How does a small protein hold a surface that is part exposed strand and part helix? The strand offers backbone hydrogen bonds, while the helix presents nonpolar groups among charged and polar ones, which are costly to bury without a partner. That is the problem posed by the DUF1257 domain-containing protein from Methanomicrobiales. All structures and outcomes here are model predictions, and none has been checked by experiment.

Target sequence: MSHFSRIRTTFRHREALVQCMQELGYSVETDTTIKGHHGLHNVDIAARKTRGYALGFVKNADGAYDLVADWWGVSGTSEQKIAEDLKRQAGAIQQEYAKKMVLEQAKKEGFELVSEKNEQDGTVQLVVRRWQ

Starting minibinder, 78 residues: QHEYKLRIRIAYSNPPKPGEEARRAATLEEVGKRLARIIEKSSPAGSTVTITSAPKVADDDDEFNLGAYYQVDATIRN

Here is the predicted structure of the unmutated complex.
């Protein structure tokens, strides 16, 4: 495998994904590039932390985003370690994205978020209420 | 292999007026089903998604004093 990784996702909503990445602590840019081995990769969304490789999201033909990363030049690592790190990040992104999409729909239905708790087992509990 | 759990409780903030109980319960169920669908559509390809959902009534020690509510539980396994 080269120093490029690509993971299919089911994320389809650009604004929700941008907000999700921001809430997870990434610096986010849209319609930009990320640095790769053979130059710059065009991405619809770039998400960066202060260290390591940037994440990219590229909309595919099905209208979903692929998660991409080019980790060339990242020292002290292997393809296996990068794959494990990307899976961990994708899982965190998945949970935050699902929460964001649910809360947006609840808001459209007239409900407001009144509680969000992270339980010890990792469950995110949301309570939404509506007047009348 | 990772497991992610999301729980949503859906309720009204005020008690029902007489005769509203059935309509409000139906509304909570309809909203809950739509939220469950969104969770399924938002899940990664190749994951296993388990959704459970049911109408509920809060007991006396519920901190939110929800009364009748609808709960959706989702487990996503990658």
């Amino acid at each position: 495998m080269s120093h490029f990784s690509r993971i299919r996702t089911t994320f389809r909503h650009r604004e929700a994904l941008v907000q999700c990445m921001q809430e997870l602590g990434y610096s986010v840019e849209t319609d930009t590039t990320i640095k790769g081995h053979h130059g710059l990769h065009n991405v619809d969304i770039a998400a960066r932390k202060t260290r390591g490789y940037a994440l990219g999201f590229v909309k595919n033909a099905d209208g979903a985003y692929d998660l991409v990363a080019d980790w060339w030049g990242v020292s002290g690592t292997s393809e296996q370690k990068i794959a494990e790190d990307l899976k961990r990040q994708a899982g965190a992104i998945q949970q935050e994205y699902a929460k964001k999409m649910v809360l947006e729909q609840a808001k459209k239905e007239g409900f407001e978020l009144v509680s969000e708790k992270n339980e010890q087992d990792g469950t995110v509990q949301l309570v939404v209420r509506r007047w009348q | 292999q990772h497991e992610y759990k999301l729980r949503i409780r859906i309720a009204y903030s005020n008690p029902p007026k007489p005769g509203e109980e059935a309509r409000r319960a139906a509304t909570l169920e309809e909203v809950g089903k739509r939220l469950a669908r969104i969770i399924e559509k938002s899940s990664p390809a190749g994951s296993t998604v388990t959704i459970t959902s049911a109408p509920k009534v809060a007991d006396d020690d519920d901190e939110f004093n929800l009364g009748a509510y609808y709960q959706v539980d989702a487990t996503i396994r990658n």

The binder's first strand pairs with target V124 to R130, and its helix lies against the target helix bearing V102. Substitutions are always in the binder, and each mutant is built on and compared with the best design so far.

What does R7->K / A11->G do? Both sit in the binder's first strand, where R7 hydrogen-bonds to target Q125 and A11 pairs with target V128 and R130.

Result: The calculation shows no real change, and the starting design stays. K7 gives up Q125 and touches target T123. Both positions keep their backbone bonds, which probably matter more than these side chains.

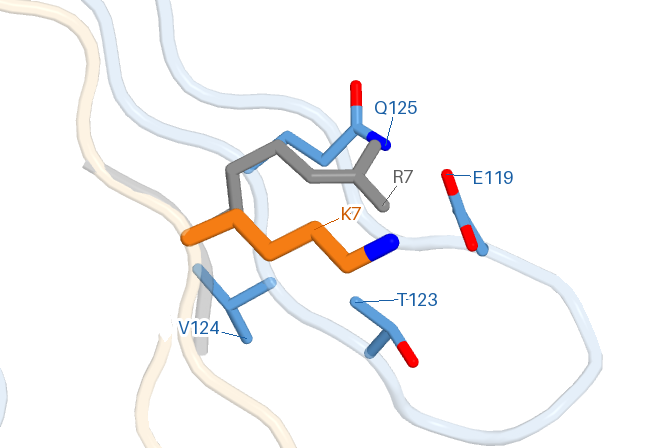
R7->K near target T123, V124 and Q125, with the old side chain gray, the new one orange and target residues blue. Throughout, dashed lines are the polar contacts of just the one model drawn; the text goes by what most predictions agree on, which may be fewer bonds.

What about A11->P / S13->G? A11 makes backbone bonds to target V128 and R130, while loop residue S13 bonds to R130 and touches target W131.

Result: This mutant is less likely to bind, by the model. P11 touches target V127 but loses the pairing, and G13 has no lasting contact. Proline lacks an amide hydrogen, a plausible cause, though the glycine may contribute.

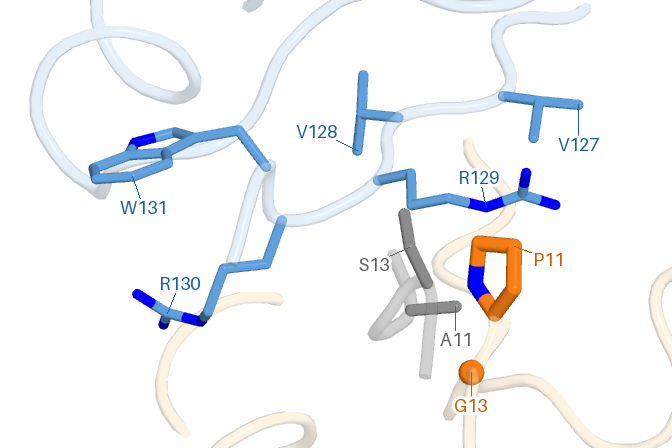
A11->P / S13->G beside target V127 to W131.

How does E63->R / I76->K fare? Loop residue E63 forms a salt bridge with target K117, and I76, in the third strand, touches target Q94.

Result: The score is about level. R63 puts like charge near K117, while K76 adds a hydrogen bond to Q94. The effects may cancel, or both may be small.

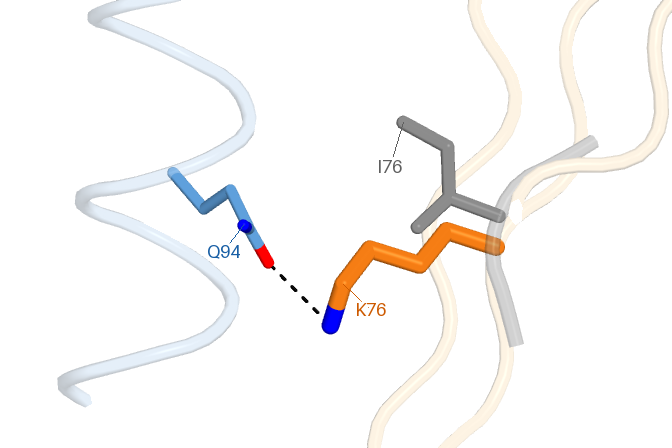
I76->K beside target Q94.

What follows from L6->F / Y12->F? In the first strand, L6 rests against target V124 and L126, and Y12 against target R130 and Q132.

Result: The predicted effect is positive, and both substitutions are carried forward. F6 keeps V124, leaves L126 and reaches target A98 and K99, while F12 retains the tyrosine's partners. A ring bridging the target's strand and helix may explain the gain, but neither change is tested alone.

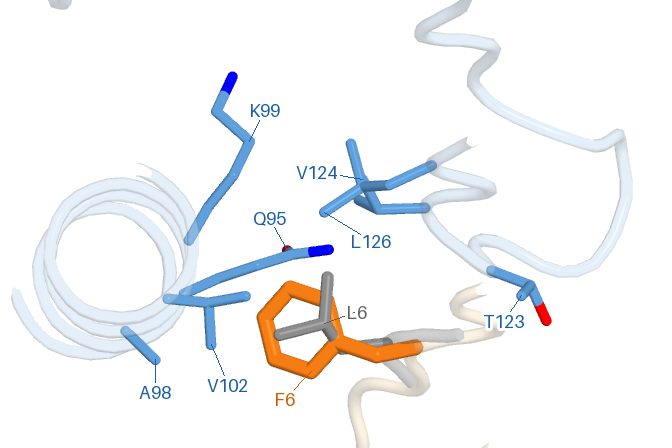
L6->F among target A98, K99, V124 and L126.

What happens with F6->W / R7->K? F6 lies among target A98, K99 and V124, and R7 leans on target Q125.

Result: The mutant is expected to be a weaker binder. W6 adds target Q95 and V102, but K7 leaves Q125, and binder L35 and S42 lose target A106 and Y97, respectively. Since K7 was tolerated earlier, the bulky indole may be crowding the interface.

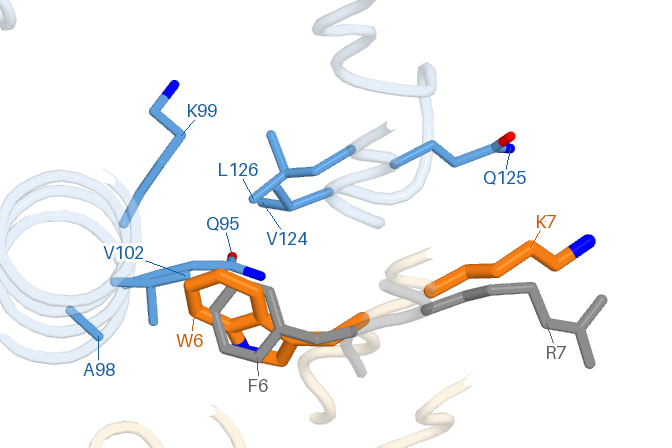
F6->W / R7->K with target Q95, A98, K99, V102 and V124 to L126.

Does I8->T / S13->L make a difference? I8 contacts target L126, while S13 touches target R129 and bonds to the R130 backbone.

Result: The model rates it much the same. T8 only grazes target V102 and L126, while L13 keeps the backbone bond and adds target W131. A gain in one place might offset a loss in the other.

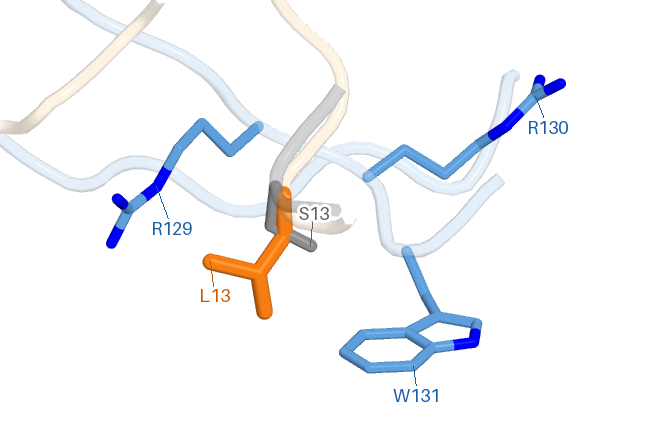
S13->L beside target R129, R130 and W131.

Where does R9->Q / F12->M lead? R9 pairs with target L126 and V128 and lies over V127, while F12 meets target R130 and Q132.

Result: The predicted effect is neutral. Q9 keeps those contacts and hydrogen-bonds to target Q125, and M12 has the same neighbors as the ring. Position 12 apparently need not be aromatic.

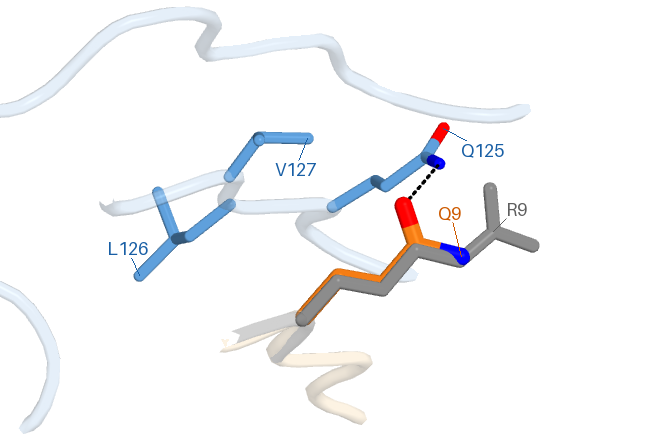
R9->Q beside target Q125, L126 and V127.

How about K5->T / F64->D? K5 touches target T123 and pairs with V124, and loop residue F64 covers target V114, S115 and V127.

Result: The calculation has no clear preference. T5 preserves the lysine's contacts, while D64 retains only a backbone bond to target R129. The ring's packing seems dispensable.

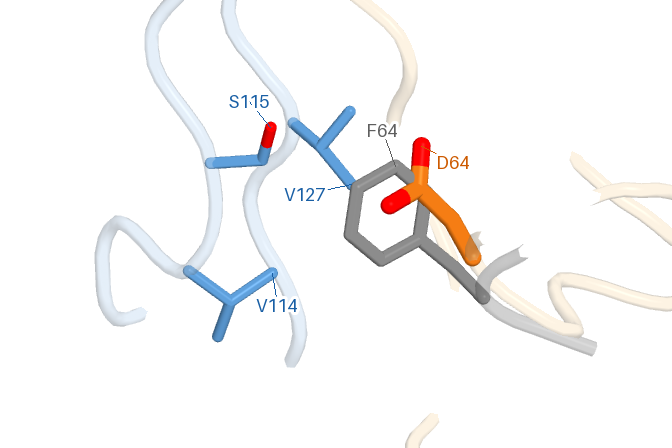
F64->D near target V114, S115 and V127.

What comes of H2->S / N14->D? H2 bonds to the backbone of target G91, and N14 contacts the target's last residues, W131 and Q132.

Result: Binding is predicted to be about as likely as before. S2 merely brushes target K87, while D14 keeps W131 and a bond to the Q132 backbone. These peripheral contacts probably contribute little.

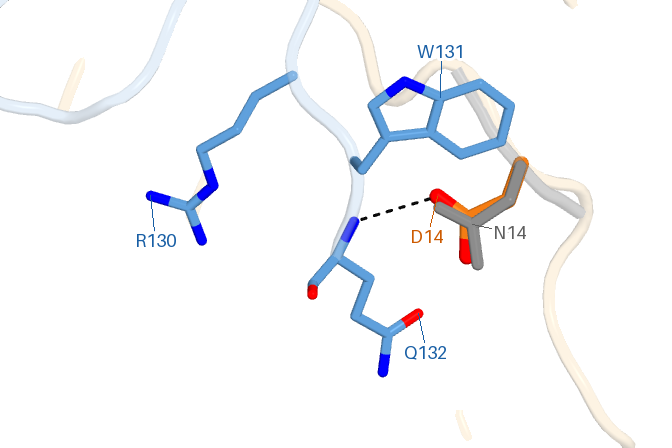
N14->D beside target R130, W131 and Q132.

What is the effect of K5->L / P44->E? K5 lies against target T123, and P44, in the loop after the binder's helix, against target Q94.

Result: The mutant is far inferior by the score. L5 keeps the lysine's contacts, but E44 leaves Q94 and scarcely reaches target R12, and binder S42 loses its bond to target T10. The likelier cause is a carboxylate replacing a compact nonpolar residue, though the pair is not separated.

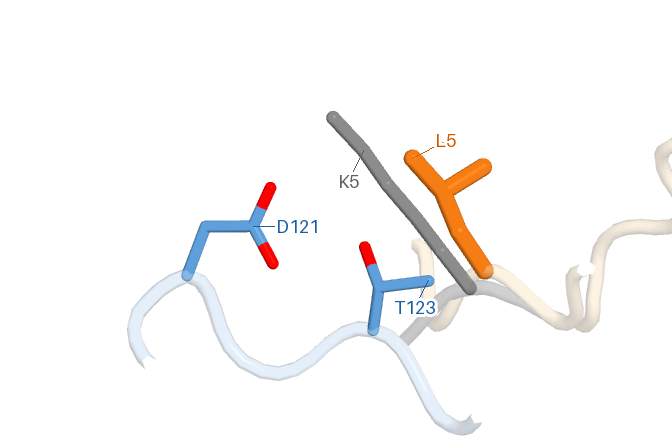
K5->L near target D121 and T123.

How does the binder respond to F12->E / F64->D? F12 rests on target R130 and Q132, and F64 on target V114, S115 and V127.

Result: No appreciable change is predicted. E12 forms a salt bridge with R130, and D64 hydrogen-bonds to S115 while touching V127. Polar bonds may be compensating for the lost rings.

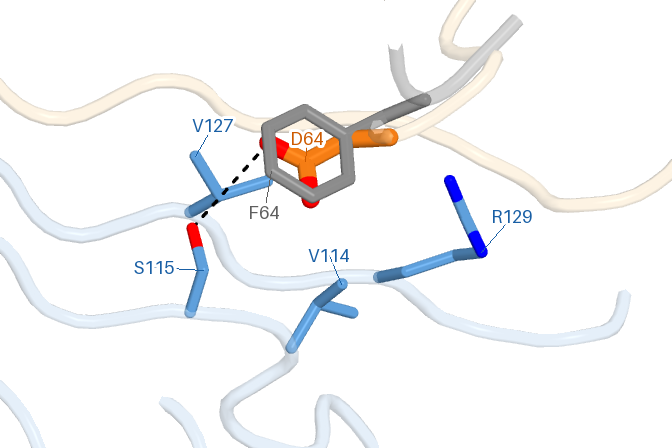
F64->D with target V114, S115, V127 and R129.

What does I38->E / P44->V bring? Helix residue I38 meets target M101, V102 and Q105, and P44 touches target Q94.

Result: The calculation favors this mutant, which becomes the best design so far. E38 keeps the same partners, presumably through its methylene groups. V44 reaches target F11 and adds a backbone bond to Q94, while binder Y4 bonds to the backbone of target R88. Valine may seat the loop better by offering both a nonpolar side chain and an amide hydrogen, but the credit belongs to the pair.

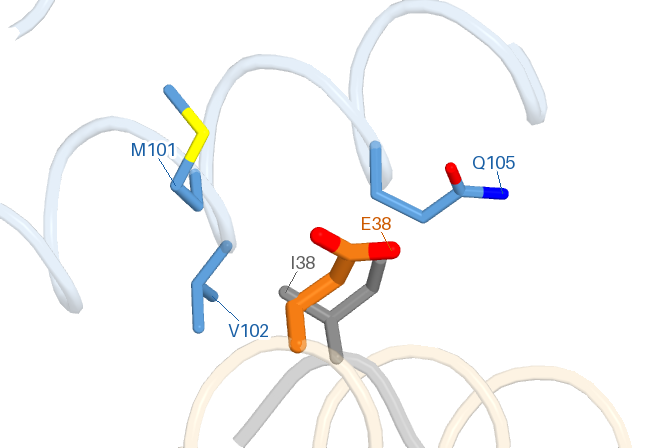
I38->E against target M101, V102 and Q105.

What of F6->Y / R7->K? F6 now touches target Q95, A98, K99 and V124, and R7 touches target Q125.

Result: The two designs score about equally. Y6 bonds to the Q95 backbone but leaves A98, binder K5 loses its own bond to Q95, and K7 keeps the arginine's contacts. The site seems to accept a single ring with or without a hydroxyl.

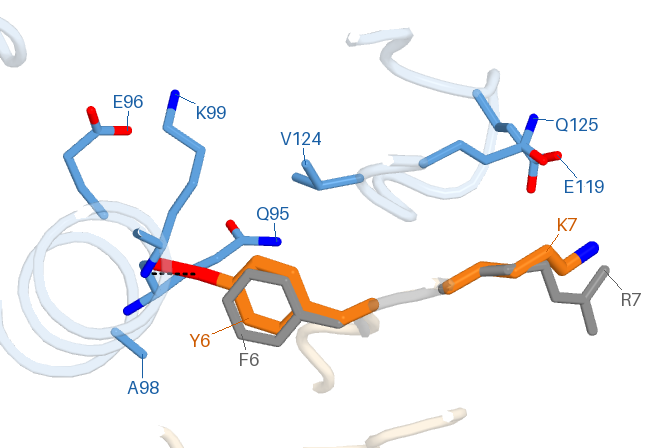
F6->Y / R7->K near target Q95, A98, K99, V124 and Q125.

Does T27->I / F64->D alter the prediction? Helix residue T27 only skims target R130, while F64 lies on target S115 and V127.

Result: The model sees little difference. I27 makes no persistent contact, and D64 keeps just its backbone bond to target R129. Neither side chain appears central to the interface.

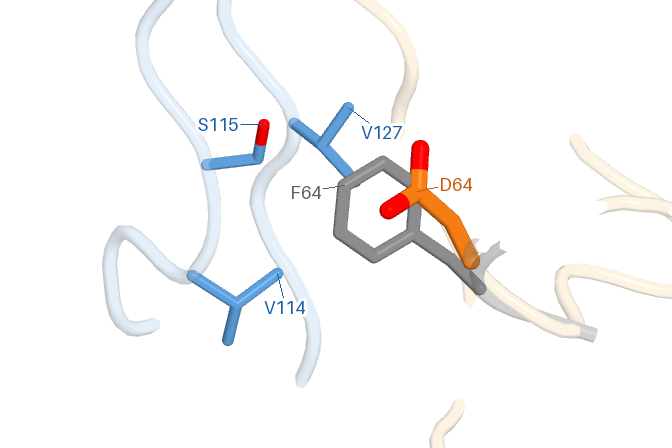
F64->D beside target V114, S115 and V127.

What happens with S13->H / L66->E? S13 runs along target R129 to W131, and loop residue L66 touches target V127 and R129.

Result: Expected binding strength is essentially unchanged. H13 keeps the R130 backbone bond and hydrogen-bonds to target E112, while E66 disengages from the target. The gain and loss may balance.

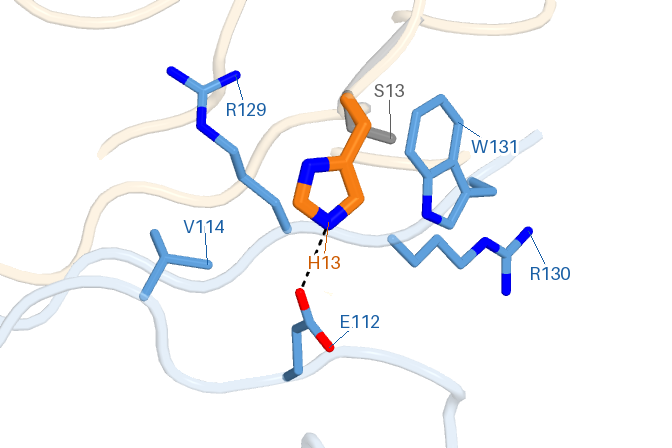
S13->H near target E112, R129, R130 and W131.

How does F12->K / I39->E turn out? F12 contacts target R130 and Q132, and helix residue I39 sits against target V102.

Result: The mutant is strongly disfavored by the calculation, and the binder shifts position. K12 has no stable partner, and E39 leaves V102, just brushing target T10. Lysine may be repelled by R130, and glutamate is probably costly to bury beside valine, so either could be responsible.

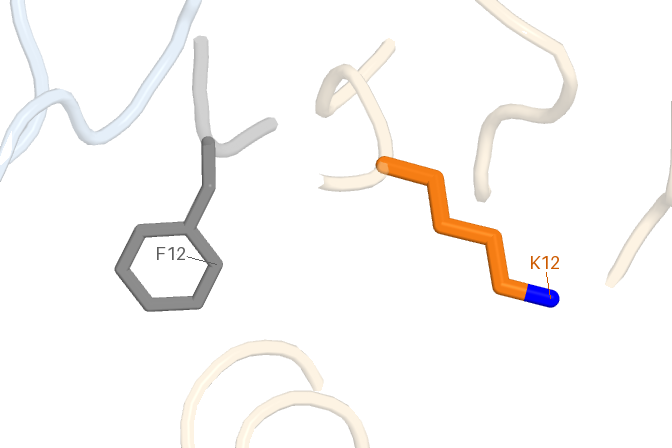
F12->K, with the old binder overlaid on the new pose and no target residue near enough to draw.

The best design overall carries L6->F / Y12->F / I38->E / P44->V. It is far superior to the start by the score, and its interface is predicted with confidence.

Final sequence: QHEYKFRIRIAFSNPPKPGEEARRAATLEEVGKRLAREIEKSSVAGSTVTITSAPKVADDDDEFNLGAYYQVDATIRN

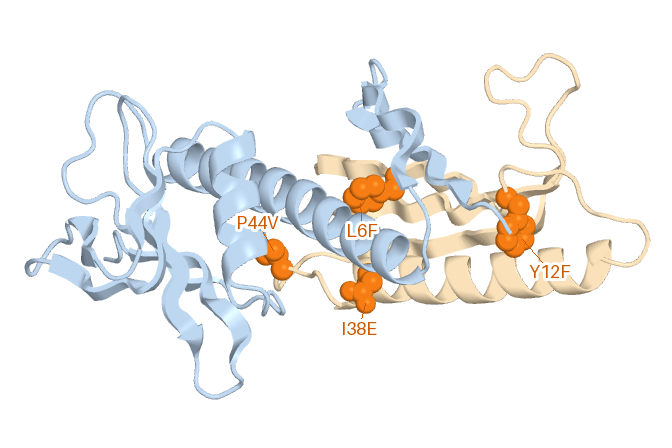
The whole final complex, with the target pale blue, the binder pale orange and side chains that differ from the start as orange spheres.

What, then, does this target want? The predictions favor unbroken backbone pairing between binder positions 5 to 13 and target V124 to R130, with some freedom in the side chains at 5, 7, 9 and 13. They favor phenylalanine or tyrosine at 6, between the target's strand and helix, and a compact nonpolar residue such as valine at 44, near target F11 and Q94. Position 12 accepts aromatic, methionine or acidic side chains beside target R130, and 38 accepts glutamate.

The modelled nonpolar core also includes binder I10, L28 and V31 against target F111, and L35 and I39 against target V102, although only I39 was varied. The loop at 63 to 66 looks forgiving. The predictions advise against tryptophan at 6, proline at 11 with glycine at 13, lysine at 12 with glutamate at 39, and glutamate at 44, bearing in mind that each was judged within a double substitution.